# Nanobody substitutions against a bacterial SnoaL-like protein

The surface that this nanobody covered on its target, a bacterial SnoaL-like domain-containing protein, consisted of a helix and the strands and loops beside it. The helix presented small residues interspersed with longer side chains, while the adjoining surface mixed hydrophobic and aromatic groups with acidic ones.

Target sequence: MEQSLNEILSAKNDMVKKGQIVEATEKFFAPNVRTIDFDGTVTNGKSEMLAKMQGFAGAIAAVNGITMHHTSLNGNISFAEFTFDFDMKDGSKIFWHEILRSVWENGKIVEEQYFKS

Starting nanobody sequence: QVQLVESGGGVVQPGRSLRLSCAASGFPISSYLMGWYRQAPGKQRELVASIFIINDSTNYADSVKGRFTISRDNSKNTMYLQMNSLKPEDTAVYYCARGRFNVKRRSLTVDYWGQGTQVTVSS

A model of the two together, with the target as the first chain:
Amino acid sequence: MEQSLNEILSAKNDMVKKGQIVEATEKFFAPNVRTIDFDGTVTNGKSEMLAKMQGFAGAIAAVNGITMHHTSLNGNISFAEFTFDFDMKDGSKIFWHEILRSVWENGKIVEEQYFKS
Amino acid sequence: QVQLVESGGGVVQPGRSLRLSCAASGFPISSYLMGWYRQAPGKQRELVASIFIINDSTNYADSVKGRFTISRDNSKNTMYLQMNSLKPEDTAVYYCARGRFNVKRRSLTVDYWGQGTQVTVSS
Repeated sequence: MEQSLNEILSAKNDMVKKGQIVEATEKFFAPNVRTIDFDGTVTNGKSEMLAKMQGFAGAIAAVNGITMHHTSLNGNISFAEFTFDFDMKDGSKIFWHEILRSVWENGKIVEEQYFKS
Repeated sequence: QVQLVESGGGVVQPGRSLRLSCAASGFPISSYLMGWYRQAPGKQRELVASIFIINDSTNYADSVKGRFTISRDNSKNTMYLQMNSLKPEDTAVYYCARGRFNVKRRSLTVDYWGQGTQVTVSS
């Protein structure tokens, strides 16, 4: 049974809102995904991204908030705007106002780029 | 003092199995992202498998999925890699690794490597 891309995007965003970033990566990334971080750093492959997300999730001490602001979908490209507010185990704090641009194929993300203010 | 010691490598025929062990000391493996990497001759080191600290969810490179299984025994402070249905292309030095997430760089790095154990698959 095929879900619409709107339904798939909504499901991913719901998991991110719940802090389920490792699970979202496992479920929605294509094996050959390419990601580009805000500094231009490229990560190739779902397994490398999953390890990165596992590392990030394991470093969180407390989730103070995850706010989804605006989302859009046009064809196979989506944008999602979030604010992430975390206390980290190393004592630092994260307050990231971030936009995720995702390119979708066959219900999976094949490219994702991150922007922050 | 943090130390990672791999064991269990060897020479085996295609289709056979090996089990690698990584004995950790100086830290509890339950508190860190742990993983196995490998490096074949002339190639860059690549991630093979990792295991998540919170729910033990696992991650595998596509080339090994369904054949390799990562696990850990926190009471023995030891991580394992069960390698089934071995192929010549699995020939590599296998490394145990402790991951560290750098918040400012938003990146995962390895802060400690084991010495490596050789796995050779040949007929």

All structures and effects described here came from computation, and none was measured in an experiment. Residues were numbered sequentially along each chain, without an antibody numbering scheme.

In the starting model, the binder's first two complementarity-determining regions, CDR1 and CDR2, lay against the target helix around Gln54. CDR3 touched the same helix and extended to target Met88, Ile94, Trp96 and nearby acidic residues. Each variant was built on the best design so far and compared with it.

## Variant 1: Ser107→Gln

Binder Ser107, in CDR3, only grazed target Lys52 before it was replaced by glutamine. The modelled interaction became much stronger, and the substitution was carried forward. Gln107 rested against target Thr41, and the binder's framework residue Leu47 gained contact with target Glu48. The longer polar side chain probably reached a strand that serine could not.

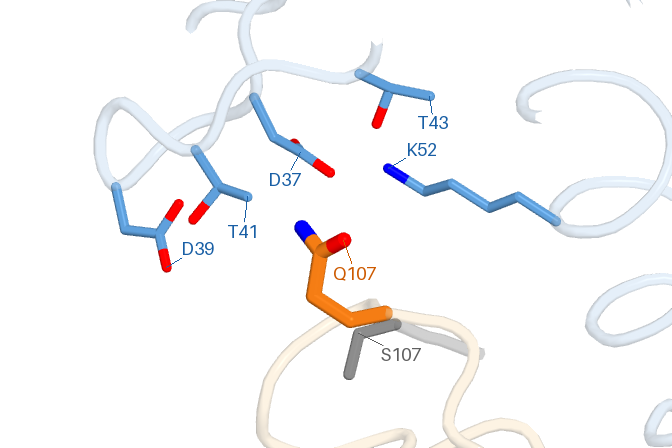
Ser107→Gln, with the old side chain in gray, the new one in orange, and target residues including Thr41 and Lys52 in blue. Throughout, dashed lines are the polar contacts of just the one model drawn; the discussion ignores those that don't recur across predictions.

## Variant 2: Gln107→Trp

Tryptophan took the place of binder Gln107, which lay against target Thr41. This weakened the modelled interaction greatly, and glutamine stayed. The nanobody could not be placed reliably on the target, perhaps because a rigid indole was too bulky for this polar site.

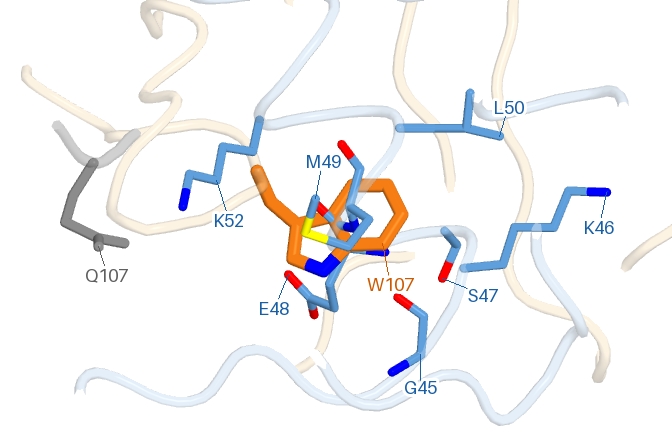
Gln107→Trp, laid onto the earlier design's pose, near target Ser47, Glu48 and Lys52.

## Variant 3: Ser57→Asn and Val103→Thr

Binder Ser57 in CDR2, which brushed target Gln54, became asparagine, while Val103 in CDR3, nestled against target Met88 and Ile94, became threonine. The modelled interaction got weaker, so neither was kept.

Asn57 still made only glancing contact, and Thr103 retained target Ile94 but lost Met88. Threonine resembles valine with a hydroxyl in place of a methyl group, which may have suited this hydrophobic patch poorly, although the two substitutions were not separated.

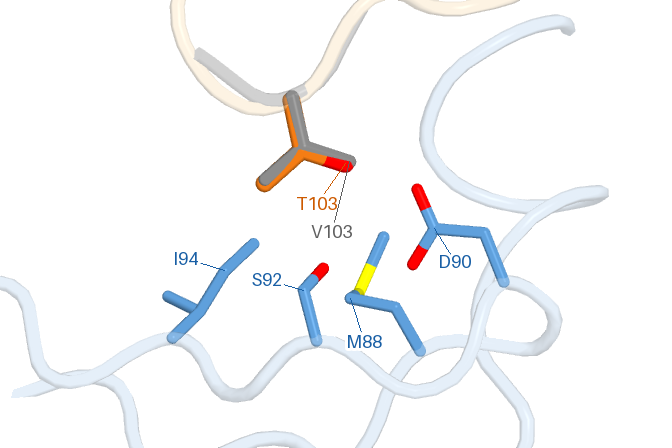
Val103→Thr beside target Met88, Asp90, Ser92 and Ile94.

## Variant 4: Arg106→Lys

Binder Arg106, in CDR3, lay against target Asp37, Phe38 and Trp96, formed salt bridges with Asp37 and Glu98, and made a backbone hydrogen bond to Lys52. With lysine there, the modelled interaction was far weaker, and arginine was retained.

No dependable binding geometry emerged. Since lysine is also positive, charge alone seemed insufficient. Arginine's flat guanidinium group can span two carboxylates and lie against aromatic rings, which lysine's compact amino group does less well.

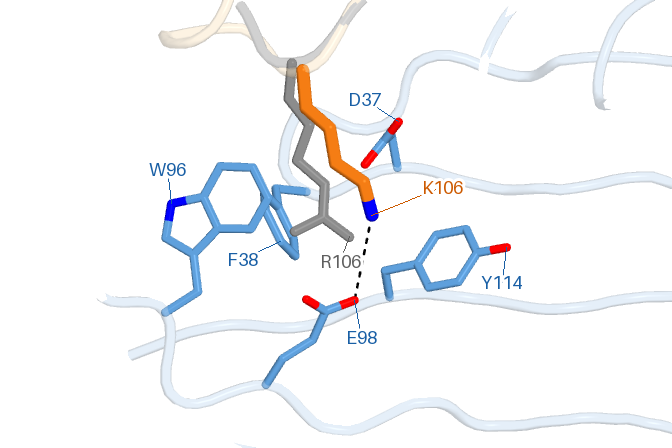
Arg106→Lys among target Asp37, Phe38, Trp96 and Glu98.

## Variant 5: Ser57→Ala and Gln107→Gly

Two binder side chains were trimmed: Ser57, at the edge of target Gln54, to alanine, and Gln107, against target Thr41, to glycine. A much weaker modelled interaction followed, and both were dropped. The nanobody's placement was uncertain. Glycine may have cost the strand contact and loosened CDR3, but a contribution from alanine could not be excluded.

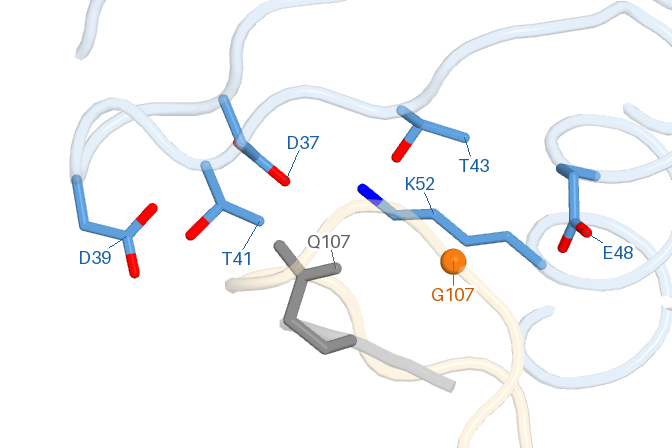
Gln107→Gly, overlaid on the earlier design's pose, with target Thr41, Thr43 and Lys52.

## Variant 6: Val103→Phe

Binder Val103, which touched target Met88 and Ile94, was enlarged to phenylalanine. The modelled interaction weakened sharply, leaving valine in place.

The ring kept both contacts and also reached target Phe56, Ala59 and Trp96, so the contacts alone did not explain the result. One possibility was that it crowded the site and strained the fit of CDR3. Touching more residues need not mean fitting better.

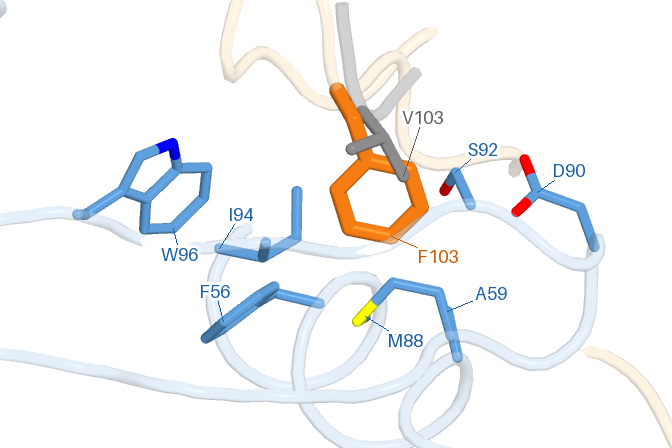
Val103→Phe with target Phe56, Ala59, Met88, Ile94 and Trp96.

## Variant 7: Leu33→Ser

In CDR1, binder Leu33 leaned on target Gln54 and was exchanged for serine. The result was a far weaker modelled interaction, and leucine remained. The prediction gave no trustworthy arrangement of the complex. Serine was probably too short and polar to cover the helix as leucine had.

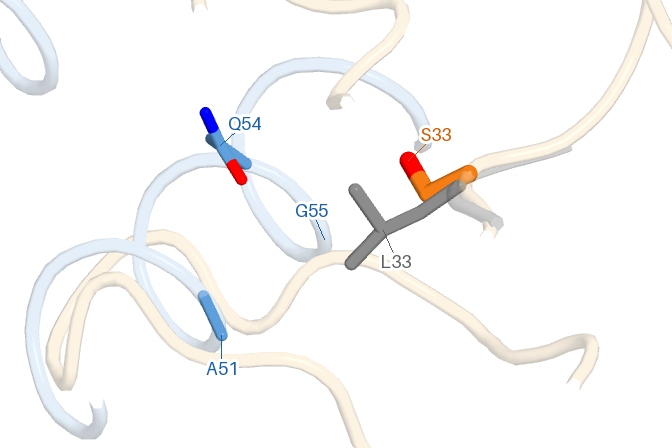
Leu33→Ser, superimposed on the earlier design's pose, beside target Ala51, Gln54 and Gly55.

## Variant 8: Arg106→His and Leu108→Asp

Histidine replaced binder Arg106, the salt-bridge partner of target Asp37 and Glu98, and aspartate replaced binder Leu108, which rested on target Ala51 and Lys52. Together they made the modelled interaction much weaker and were discarded.

The binding mode was left unresolved, and either change could have been responsible. Histidine is shorter than arginine and mostly uncharged, while aspartate is costly to bury where a hydrocarbon once sat.

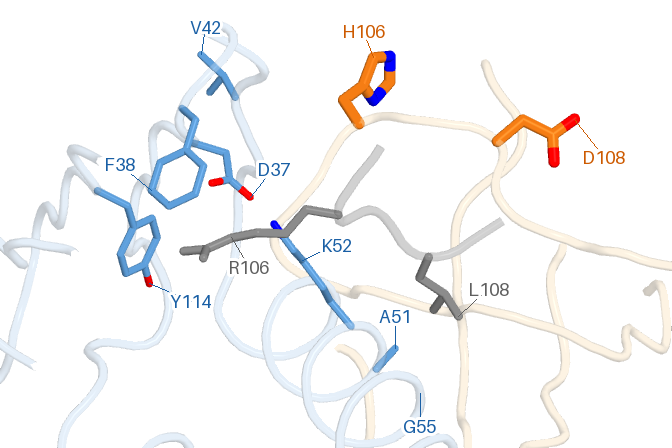
Arg106→His and Leu108→Asp, laid onto the earlier design's pose, with target Asp37, Phe38, Ala51 and Lys52.

## Variant 9: Ile53→Phe and Arg106→Lys

Binder Ile53, a CDR2 residue lying over target Gly58, became phenylalanine, and binder Arg106, in its acidic and aromatic site, became lysine. The modelled interaction was far weaker, and neither was adopted. No reliable contacts could be assigned. Lysine alone had caused a large loss, so it was probably enough here too, and the effect of Phe53 remained unknown.

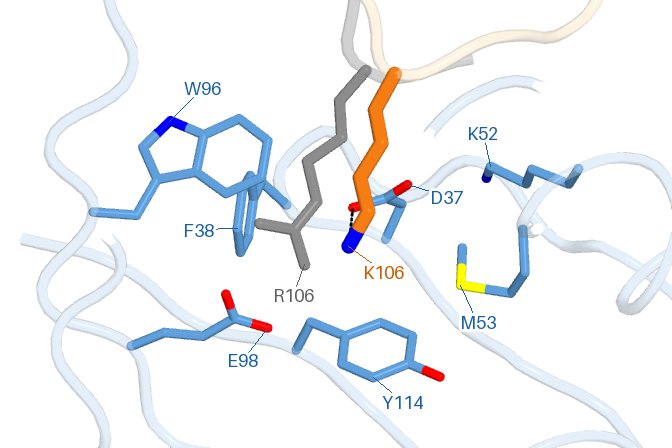
Arg106→Lys near target Asp37, Phe38, Lys52, Trp96 and Glu98.

## Variant 10: Asn59→Tyr and Val103→Glu

Binder Asn59, in CDR2, touched target Ser47 and Leu50 and hydrogen-bonded to the Ser47 backbone. It was changed to tyrosine, while binder Val103, on target Met88 and Ile94, was changed to glutamate. The pair greatly weakened the modelled interaction and was set aside.

The model did not settle on a convincing complex. Tyrosine may have disrupted the hydrogen bond, and glutamate may have forced a charge against hydrophobic side chains.

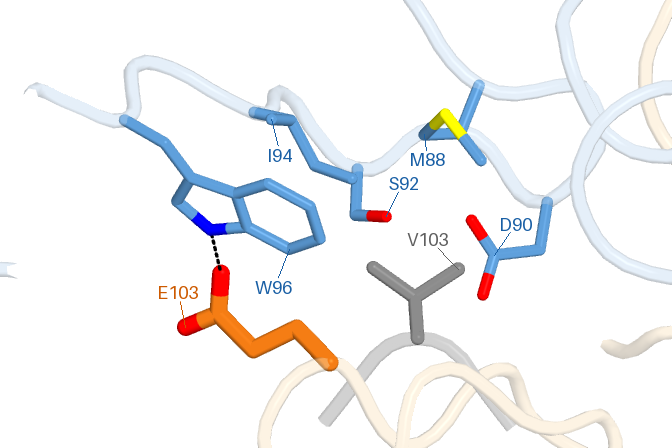
Val103→Glu beside target Met88, Asp90 and Ile94.

## Variant 11: Ser50→Gly and Leu108→Met

Glycine replaced binder Ser50 in CDR2, a hydrogen-bond partner of target Gln54, and methionine replaced binder Leu108, next to target Ala51 and Lys52. The modelled interaction came out much weaker, so the best design so far stood. The nanobody's orientation was doubtful. Losing the serine hydroxyl, trading branched leucine for a more flexible chain, or both could have loosened the hold on the helix.

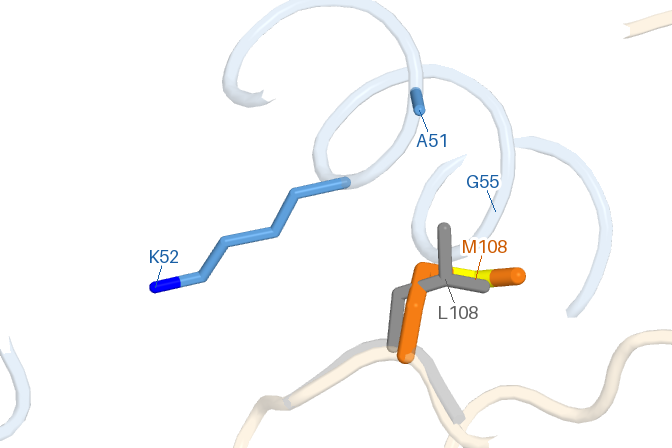
Leu108→Met with target Ala51, Lys52 and Gly55.

## Variant 12: Ser57→Ile

Binder Ser57, in marginal contact with target Gln54, was changed to isoleucine. The strength of the modelled interaction was essentially unchanged, and serine was kept. Ile57 made a backbone hydrogen bond to target Gln54. Such a bond needs no particular side chain, which suggested that this position was fairly tolerant in this design.

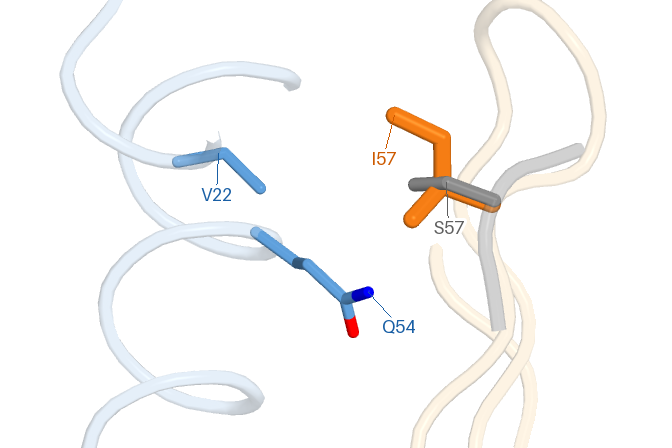
Ser57→Ile near target Val22 and Gln54.

## Variant 13: Gly99→Ser and Val103→Ile

Within CDR3, binder Gly99, which had no consistent target contact, became serine, and Val103, against target Met88 and Ile94, became isoleucine. The modelled interaction grew stronger, and both substitutions were carried forward.

Ser99 also lacked a consistent contact, and Ile103 kept valine's partners. Elsewhere, binder Leu33 gained target Ala51, and binder Phe101 gained target Lys52. Serine may have steadied the loop, or isoleucine may have filled the patch more snugly, but neither was tested alone.

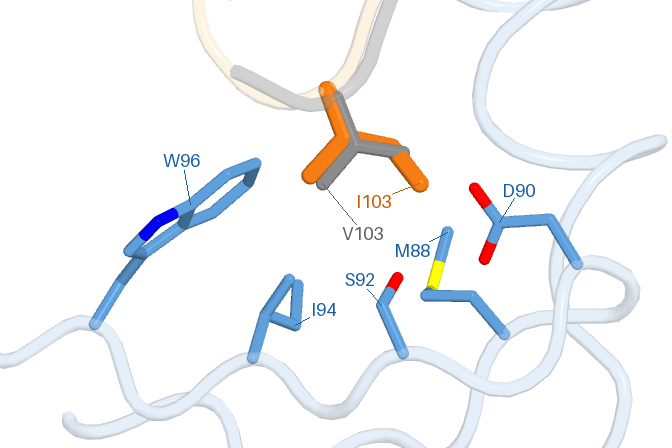
Val103→Ile with target Met88, Ile94 and Trp96.

## Variant 14: Phe101→Ile and Gln107→Leu

Binder Phe101, in CDR3, covered target Lys52, Gly55 and Phe56, and binder Gln107 met target Thr41. Changing them to isoleucine and leucine, respectively, left the modelled interaction far weaker, and neither was retained. The complex could not be predicted with confidence. Isoleucine lacks a broad ring to lay across the helix, and leucine lacks an amide for polar surroundings, so either may have contributed.

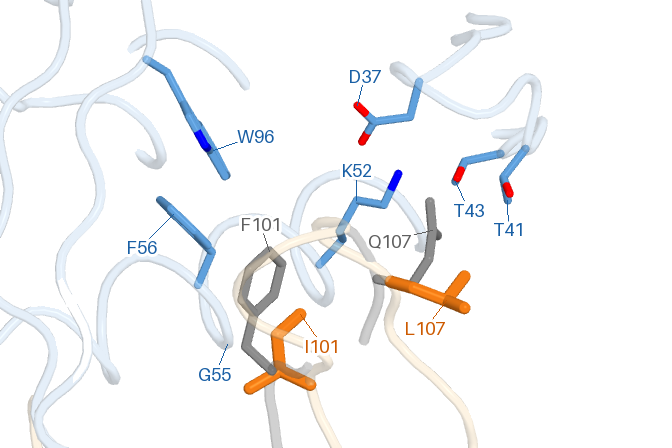
Phe101→Ile and Gln107→Leu with target Thr41, Lys52, Gly55 and Phe56.

## Variant 15: Phe52→Gly and Ile103→Val

Binder Phe52, in CDR2, contacted target Val22, Gln54 and Ala57 and was reduced to glycine. Binder Ile103, on target Met88 and Ile94, returned to valine. The modelled interaction strengthened, making this the best design so far.

Gly52 only skimmed target Gln54, and Val103 kept the same partners. Binder Ile54 now rested on target Gly58, and binder Ser57 formed backbone and side-chain hydrogen bonds to target Gln54, although binder Arg106 lost its backbone bond to target Lys52. Removing the ring plausibly let CDR2 settle closer to the helix, but its effect was not isolated from the return to valine.

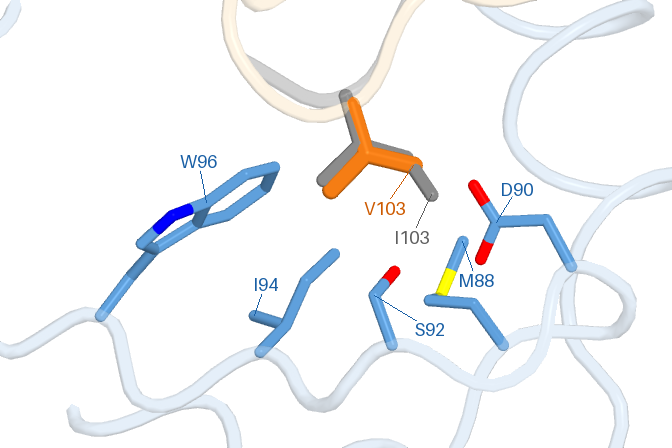
Ile103→Val beside target Met88, Ile94 and Trp96.

## Variant 16: Ser50→Gln and Gln107→His

Binder Ser50, hydrogen-bonded to target Gln54, became glutamine. Binder Gln107, which touched target Thr41 and by now hydrogen-bonded to Lys52, became histidine. The modelled interaction got much weaker, and both were rejected.

Gln50 lay against target Ala51 without the former hydrogen bond, and His107 scarcely reached target Thr41. Binder Tyr60 gained a backbone hydrogen bond to target Ser47. However, binder Ser57 lost its backbone bond to target Gln54, and binder Asn59 and Phe101 lost their packing against target Ser47 and Trp96, respectively. These scattered changes suggested that the interface had shifted to accommodate the new side chains.

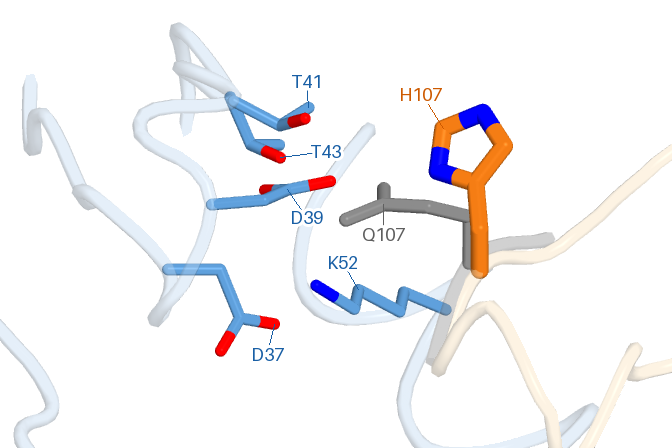
Gln107→His near target Thr41, Thr43 and Lys52.

## Variant 17: Ile51→Gln and Val103→His

Glutamine replaced binder Ile51 in CDR2, which lightly touched target Gln54, and histidine replaced binder Val103, on target Met88 and Ile94. This gave a weaker modelled interaction, and neither was kept.

Gln51 remained peripheral. His103 preserved both contacts and added hydrogen bonds to target Asp90 and Ser92, so the contacts did not account for the loss. The new bonds may not have repaid the cost of removing water from polar groups, or Gln51 may have disturbed the nanobody's own packing.

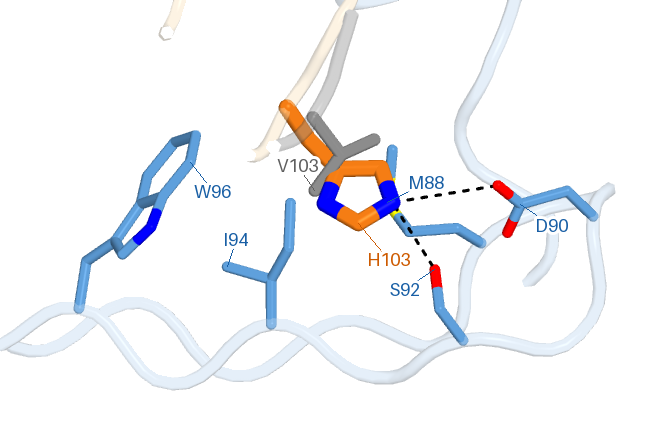
Val103→His among target Met88, Asp90, Ser92 and Ile94.

## The final design: Phe52→Gly, Gly99→Ser and Ser107→Gln

Variant 15 was the best design overall. Its interface was predicted with confidence, and its modelled interaction was much stronger than that of the starting nanobody.

Final nanobody sequence: QVQLVESGGGVVQPGRSLRLSCAASGFPISSYLMGWYRQAPGKQRELVASIGIINDSTNYADSVKGRFTISRDNSKNTMYLQMNSLKPEDTAVYYCARSRFNVKRRQLTVDYWGQGTQVTVSS

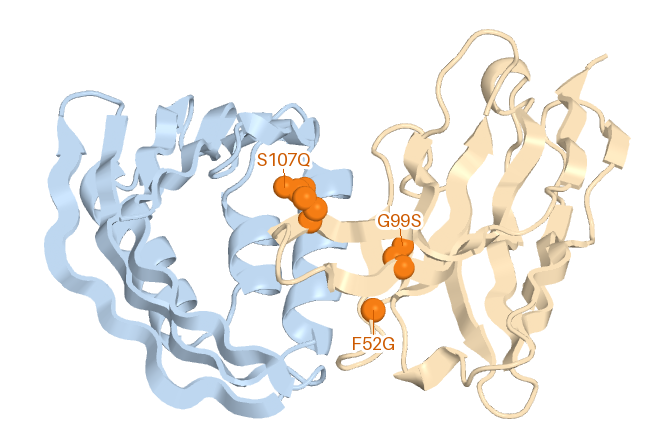
The final complex, with the target in pale blue, the binder in pale orange and the side chains that differ from the start as orange spheres.

## What this target wanted from a binder

In the binder's CDR3, the predictions favored arginine at 106 to pair with target Asp37 and Glu98 beside Phe38 and Trp96, and glutamine at 107 to reach target Thr41 and Lys52. At binder position 103 they favored a modest, branched hydrophobic side chain, valine or isoleucine, against target Met88 and Ile94.

Along the target helix, the preferred models kept binder Leu33, Phe101 and Leu108 as hydrophobic cover. Short polar side chains supplied hydrogen bonds, from binder Ser50 and Ser57 to target Gln54 and from binder Asn59 to the backbone of target Ser47. The evidence for binder positions 50, 59, 101 and 108 came from paired substitutions and was less certain, as was the support for Gly52 and Ser99.

The predictions most clearly disfavored lysine at binder position 106, serine at 33, phenylalanine at 103 and tryptophan at 107. Polar or charged residues at 103 also fared poorly, though always alongside another change. Overall, they favored side chains matched to each site in size and polarity over those that simply touched more of the target.